Fitting an antibody Fv to 5-aminolevulic acid synthase

This site on 5-aminolevulic acid synthase from Rhodobacterales mixes greasy side chains on helices and strands with glutamates, amides and exposed backbone. A binder must cover the nonpolar surface without stranding polar groups away from water or a hydrogen-bond partner.

Target sequence: MGRKTMRTAGILAAVLWAGIAQAQDVPVETGVNGGSAVSLYLHPFLTPEEVSTLRVVASNEQALSLFVSSRSGHAALAVSPEDGFVRSGAPVPSAVALGDLPDAAAARMAALAECDKLRKGAAPCVVVLEVAPSS

Starting Fv: VH: QVQLVQSGAEVKKPGASVKVSCKAFGYTFTNYRMHWVRQAPGQGLEWVGWINPNSGETNYAQKFQGRVTMTRDTSISTAYMELSRLRSDDTAVYYCARPDLLLFVLAIWGQGTMVTVSS VL: DIQMTQSPSSVSASVGDRVTIACRASESVDNLLNWYQQRPGKAPQLLIYAADILKSGVPSRFSGSGSGTDFTLTINSLQPEDFATYYCQQTYNKKLTFGGGTKLEIK

Here is the predicted structure of the unmutated complex.
Amino acid sequence: MGRKTMRTAGILAAVLWAGIAQAQDVPVETGVNGGSAVSLYLHPFLTPEEVSTLRVVASNEQALSLFVSSRSGHAALAVSPEDGFVRSGAPVPSAVALGDLPDAAAARMAALAECDKLRKGAAPCVVVLEVAPSS
Amino acid sequence: QVQLVQSGAEVKKPGASVKVSCKAFGYTFTNYRMHWVRQAPGQGLEWVGWINPNSGETNYAQKFQGRVTMTRDTSISTAYMELSRLRSDDTAVYYCARPDLLLFVLAIWGQGTMVTVSS
Amino acid sequence: DIQMTQSPSSVSASVGDRVTIACRASESVDNLLNWYQQRPGKAPQLLIYAADILKSGVPSRFSGSGSGTDFTLTINSLQPEDFATYYCQQTYNKKLTFGGGTKLEIK
């Protein structure tokens, strides 16, 4: 029902991250989903299935509600570039979605830390999805 | 690597209760809801409910409201499902299952626990 | 709770056939509809999620379609390993509901 009110966050996020280079080259899809702000980071390593899956969460209000159960909750999904999250038909332990965190930094840090702990690949984990409350 | 290991088969009389355990390995137990699904012999799959191991929040199928209790012990990465006032049509294999990353599919299933209710 | 109705309850078919299985929800589940395959004595295995996203490793002869209340699983050019029971399952409102299943049998 509601109108999407968020602009592309990638440019603004890249400016805020001026000291951290890797994220500024990644396309970002942003939107509002059920009163939450959603940012989808379209890293080149993501497969078409992975992108489609992330778009379900980003655009479907009920799918998002399964991911973040609290209105005040922040969420992040971190994946290993080499491990992915839907590639072999088997569970990928390093792909980590954490919700209901108190702020965006906490969500990113927790998801990245758990993903890096579990990854098999050499490359560090990256955040592919972020969710923030609208209020 | 990632796996769910359930407690052994149970035989119970009508009116009794049963408590099935599900121990998680290979991932952070509190990061994912744990679902319970049952399957009576020769029948289809029936969702019983879920527990959020971090908060303890539960959500049950209406059919089981008032008879099911789901709990967990985070110190041993174990979820529990207790079903009370058992009757013969509760005879089924009970599975614990963890959702995949995005929480809307059940990708990892325990081996199942047969619960037989007979006089 | 949302009711999920599958039809038919069983299908008899030959290798090479096209098979279509229907699933109907009692109220809209958007595209939050999954399809599972279960072989005897095994836990169910995911085939398709979010109505039409084929899980990695599942053969391309499987496809899903639909949204809202009406969904279809299609198997093109049936293979011997496809004889199993198929379940739809909704995840719309933090509850899960399975359809009654469709048993696919060799003719």

All structures and changes in binding here are computed, not measured. Numbering is sequential along each chain; binder residues are marked VH or VL, and unmarked ones belong to the target. Each round mutates the current lead, initially the starting Fv.

1. VL Asn93 only grazes Gln62. Does mutating VL Asn93 to Ser disrupt association with the target? Yes, predicted association weakens, and the starting design stays. No reliable pose emerges for the variant, and so faint an original contact does not explain the loss.

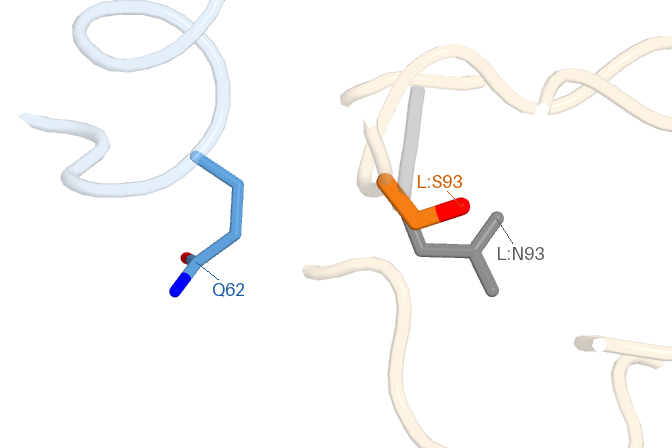
VL Asn93 to Ser beside Gln62, with the old side chain gray, the new one orange and the target blue. Each close-up shows one of several predicted models, with close polar atoms joined by dashes; the description keeps to bonds found in a majority of the models.

2. VL Tyr92 rests against Gln62. Is binding up, down or flat after VL Tyr92 to Asn? Up, by prediction, making this the current lead. The asparagine hydrogen-bonds to Gln62, as does the backbone of VL Asn93, while VL Thr91 now meets Leu66. A small amide probably suits the glutamine better than a ring and lets the loop settle closer.

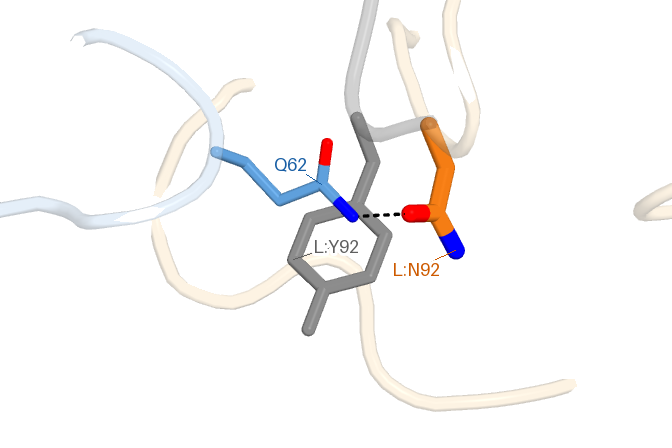
VL Tyr92 to Asn beside Gln62.

3. VH Asn31 lies against Leu98, VH Phe104 against Val56 and Ala63, and VL Leu32 against Asn60, Gln62 and Ala63. Would VH Asn31 to His, VH Phe104 to Leu and VL Leu32 to Met compromise the binder's hold? Yes, the modelled hold is far weaker, and the lead stands. The pose is uncertain; losing the ring's broad cover of the helical surface may matter, but no mutation is isolated.

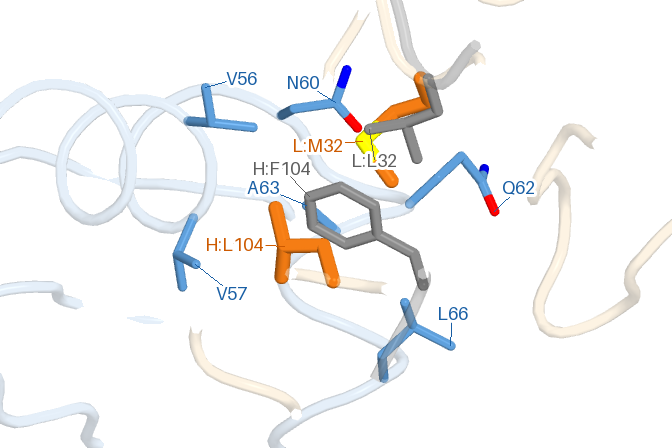
VL Leu32 to Met and VH Phe104 to Leu near Val56, Asn60, Gln62 and Ala63.

4. VH Gly26 skims Pro93, VH Leu103 contacts Leu66 and Phe67, and VL Asp30 now only brushes Asn60. Would you keep or drop a variant with VH Gly26 to Leu, VH Leu103 to Glu and VL Asp30 to Tyr? Keep it; predicted binding improves, and all three carry forward. The glutamate retains Leu66 but not Phe67, while the other two new residues remain marginal. VH Leu101 gains Val96, though VL Leu32 leaves Asn60 and VL Asn92 loses its hydrogen bond. Glutamate's methylenes may supply enough packing while its charge stays in water.

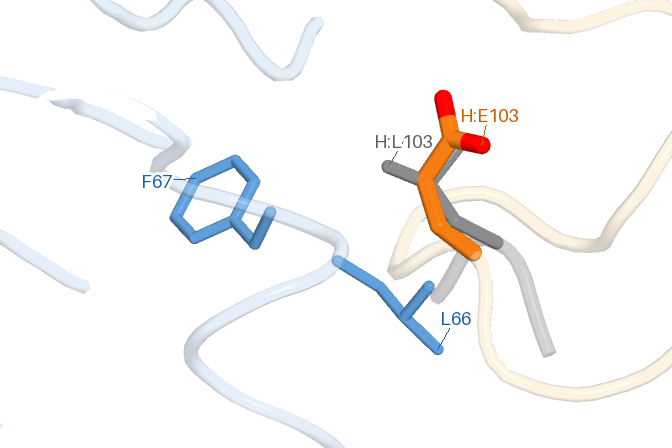
VH Leu103 to Glu beside Leu66 and Phe67.

5. In the current lead, VH Tyr32 scarcely reaches Ala95, and VL Leu54 grazes Glu49. Do VH Tyr32 to Met and VL Leu54 to Pro disrupt association? Yes, severely in the prediction, and neither is kept. There is no dependable pose. Methionine lacks the hydroxyl that could account for the starting design's hydrogen bond to the Ala95 backbone, and proline may distort CDR-L2.

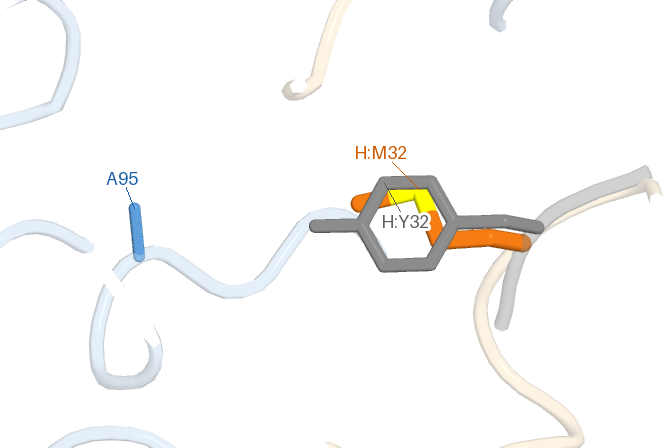
VH Tyr32 to Met beside Ala95.

6. VH Leu102 touches Thr53, Val57 and Phe67, while VH Ala107 has no steady target contact. Does binding go up, go down or stay flat after VH Leu102 to Val and VH Ala107 to Trp? Computed binding goes up, and both join the lead. Valine keeps Thr53 and Val57, and tryptophan reaches Val86. VL Leu32 regains Asn60 as VL Thr91 leaves Leu66. The indole plausibly buries extra loop surface, though either mutation could be responsible.

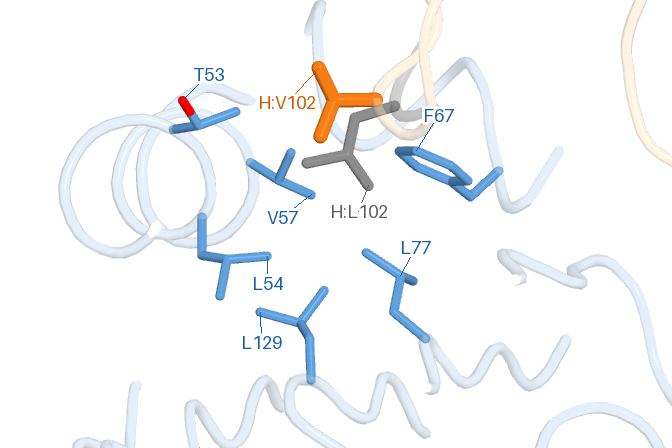
VH Leu102 to Val near Thr53, Val57, Phe67 and Leu77.

7. VH Leu26 makes only glancing contact with Pro93. Would VH Leu26 to Gly loosen the hold? Unlikely; the hold is predicted to tighten, and the reversion is adopted. Contacts are unchanged and offer no explanation, though glycine may ease the loop's backbone geometry. The gain in round 4 therefore probably comes from its other mutations.

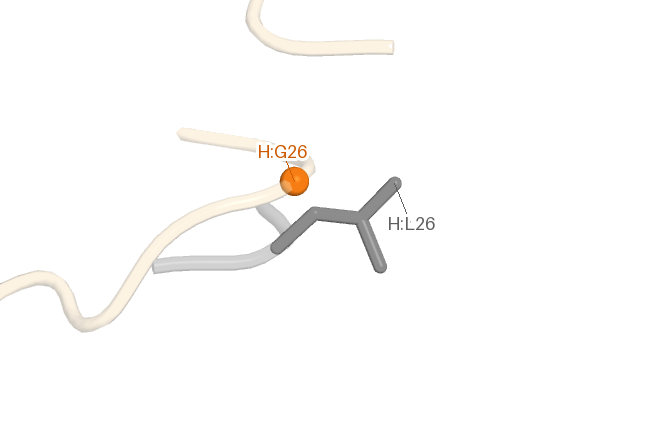
VH Leu26 to Gly, with no target residue near enough to draw.

8. VH Glu103 leans on Leu66. Would you keep or drop VH Glu103 to Leu? Drop it; predicted binding suffers greatly, and no convincing pose remains. This single reversion supports glutamate's part in round 4. No salt bridge explains the preference, so it may reflect solvation or loop shape. A hydrophobic neighbour does not always call for a hydrophobic side chain.

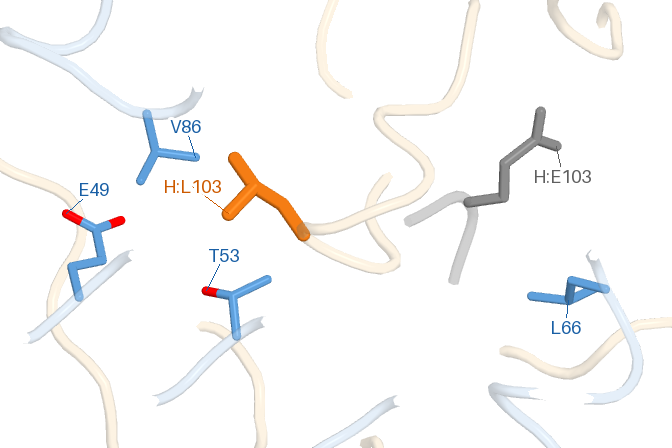
VH Glu103 to Leu, laid onto the earlier design's pose, with Glu49, Thr53, Leu66 and Val86.

9. VH Leu101 nestles among Leu77, Phe85, Ala95, Val96 and Ala97; VH Glu103 meets Leu66; and VH Phe104 covers Val56 and Ala63. Do VH Leu101 to Gln, VH Glu103 to Tyr and VH Phe104 to Tyr disrupt association? Yes, modelled association is much poorer, so the lead is unchanged. Without a trustworthy pose the blame cannot be divided, but burying a polar amide in the leucine's greasy pocket is probably costly.

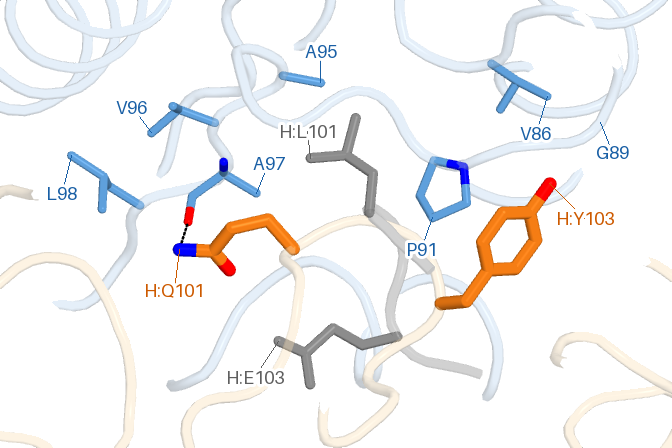
VH Leu101 to Gln and VH Glu103 to Tyr, with Val86, Ala95, Val96 and Ala97.

10. VH Asn31 now skirts Val96, Ala97, Leu98 and Glu114, VH Arg98 brushes Pro91, and VL Ala50 sits on Val56. Up, down or flat: where does binding go after VH Asn31 to Arg, VH Arg98 to Tyr and VL Ala50 to Phe? Far down, as computed, and all three are discarded. Yet the new arginine forms a salt bridge with Glu114 and a hydrogen bond to the Pro93 backbone, tyrosine meets Pro91, phenylalanine keeps Val56, and CDR-H3 gains further packing. Lost are the hydrogen bonds from VH Thr28 to Glu114 and from VH Arg33 to the Leu66 backbone, along with VH Leu101's contact with Val96. The added bulk may displace interactions worth more than those it creates.

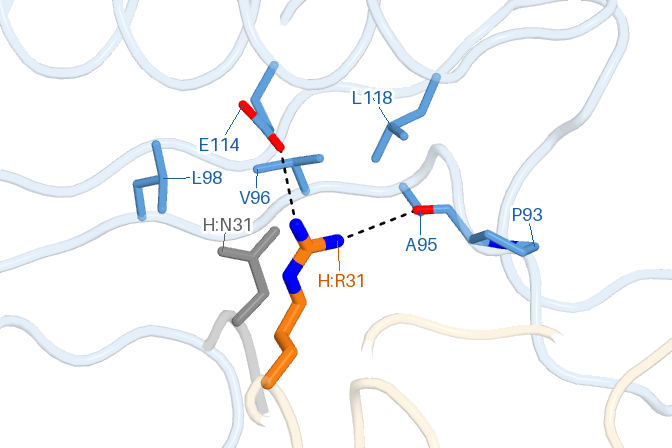
VH Asn31 to Arg near Pro93, Val96, Leu98 and Glu114.

11. VH Asn31 still borders Glu114 and the strand around Ala97, and VH Phe104 covers Val56 and Ala63. Would VH Asn31 to Met and VH Phe104 to Val compromise the hold? Yes, a large loss is predicted, and the lead remains. The variant has no settled pose. As in round 3, the asparagine is replaced and the ring removed together, so either could be at fault.

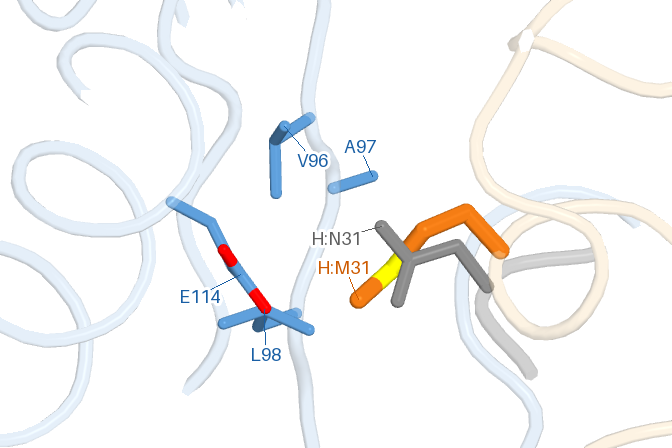
VH Asn31 to Met near Val96, Ala97, Leu98 and Glu114.

12. VL Asn92 by now hardly contacts Gln62. Should VL Asn92 to Phe be kept or dropped? Dropped; expected binding falls steeply. The pose is unreliable, but the result agrees with round 2: an aromatic ring here may crowd the loop against the target.

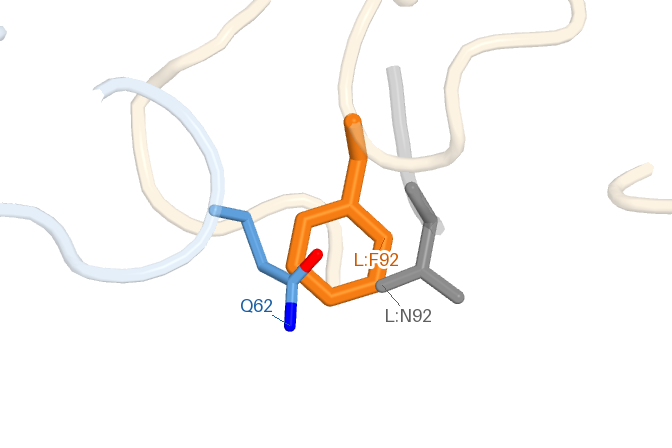
VL Asn92 to Phe beside Gln62.

13. VH Leu101 fills the pocket around Leu77 and Phe85, and VH Val102 touches Thr53 and Val57. Do VH Leu101 to Pro and VH Val102 to Leu disrupt association? Yes, predicted association is far weaker, and neither carries forward. Proline only grazes Leu77, Ala95 and Ala97. The new leucine adds Phe67 and Leu77, VH Phe104 gains Thr53 and Val57, and VL Tyr30 gains Gln62, but these apparently cannot repay an underfilled pocket or a constrained backbone.

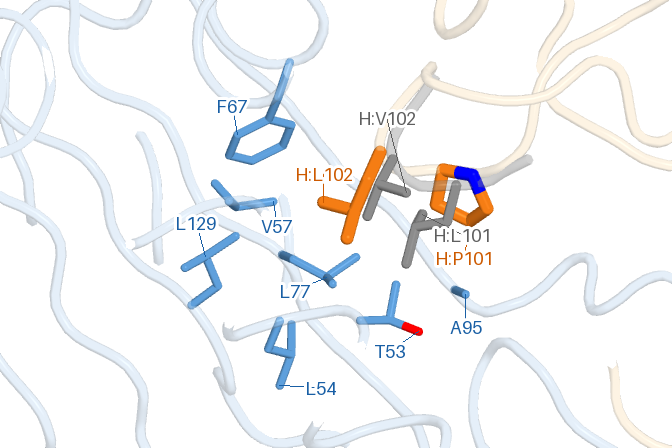
VH Leu101 to Pro and VH Val102 to Leu near Thr53, Val57, Phe67, Leu77 and Ala95.

14. VH Val102 contacts Thr53 and Val57, VH Glu103 meets Leu66, and VL Asn92 skims Gln62. Is binding up, down or flat after VH Val102 to Leu, VH Glu103 to Leu and VL Asn92 to Tyr? Sharply down in the prediction, leaving the lead in place. No clear pose results, but rounds 2 and 8 already argue against two of these reversions.

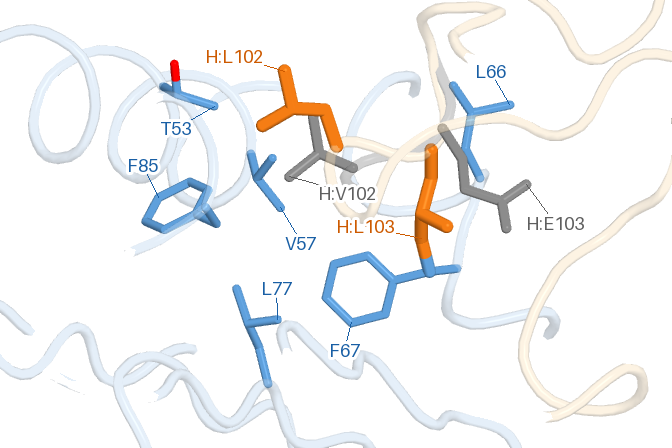
VH Val102 to Leu and VH Glu103 to Leu near Thr53, Val57, Leu66 and Phe67.

15. VH Arg33 hydrogen-bonds to the Leu66 backbone. Would VH Arg33 to Tyr compromise the hold? Yes, the computed hold weakens greatly, and arginine stays. The variant cannot be placed with confidence; a rigid phenol probably cannot reach the backbone carbonyl as the long, flexible arginine does.

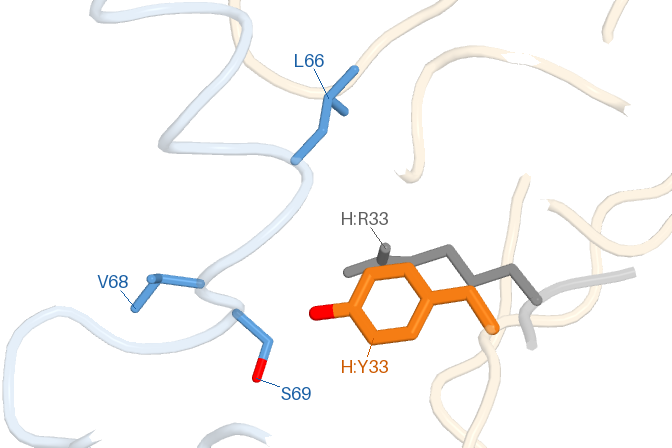
VH Arg33 to Tyr near Leu66, Val68 and Ser69.

The best design is the lead from round 7, predicted to bind far better than the start, with a confidently modelled interface. It carries VH Leu102 to Val, VH Leu103 to Glu, VH Ala107 to Trp, VL Asp30 to Tyr and VL Tyr92 to Asn.

Final Fv: VH: QVQLVQSGAEVKKPGASVKVSCKAFGYTFTNYRMHWVRQAPGQGLEWVGWINPNSGETNYAQKFQGRVTMTRDTSISTAYMELSRLRSDDTAVYYCARPDLVEFVLWIWGQGTMVTVSS VL: DIQMTQSPSSVSASVGDRVTIACRASESVYNLLNWYQQRPGKAPQLLIYAADILKSGVPSRFSGSGSGTDFTLTINSLQPEDFATYYCQQTNNKKLTFGGGTKLEIK

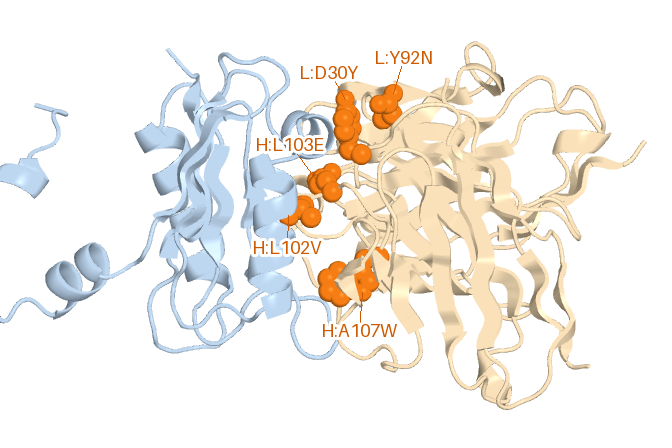
The final complex, with the target pale blue, the binder pale orange and side chains that differ from the start as orange spheres.

The predictions favor a nonpolar CDR-H3 core: VH Leu101 in the pocket at Leu77 and Phe85, VH Val102 on Thr53 and Val57, and the VH Phe104 ring over Val56 and Ala63. VH Trp107 extends it, lying along Gly89, Ala90 and Pro91 in the final model. These four positions are tested only in combinations. Single mutations support glutamate at VH 103, arginine at VH 33, glycine at VH 26 and small amides at VL 92 and 93.

Around that core, the favored design keeps hydrogen bonds from VH Thr28 to Glu114, VH Tyr32 and VH Arg33 to target backbone, VL Asn31 to Asn60, and VL Tyr49 to Glu49 and Thr53. The predictions discourage aromatics at VL 92 and leucine at VH 103. Less directly, they argue against glutamine or proline at VH 101, smaller side chains at VH 104, and bulk that adds contacts at the expense of the CDR-H1 hydrogen bonds.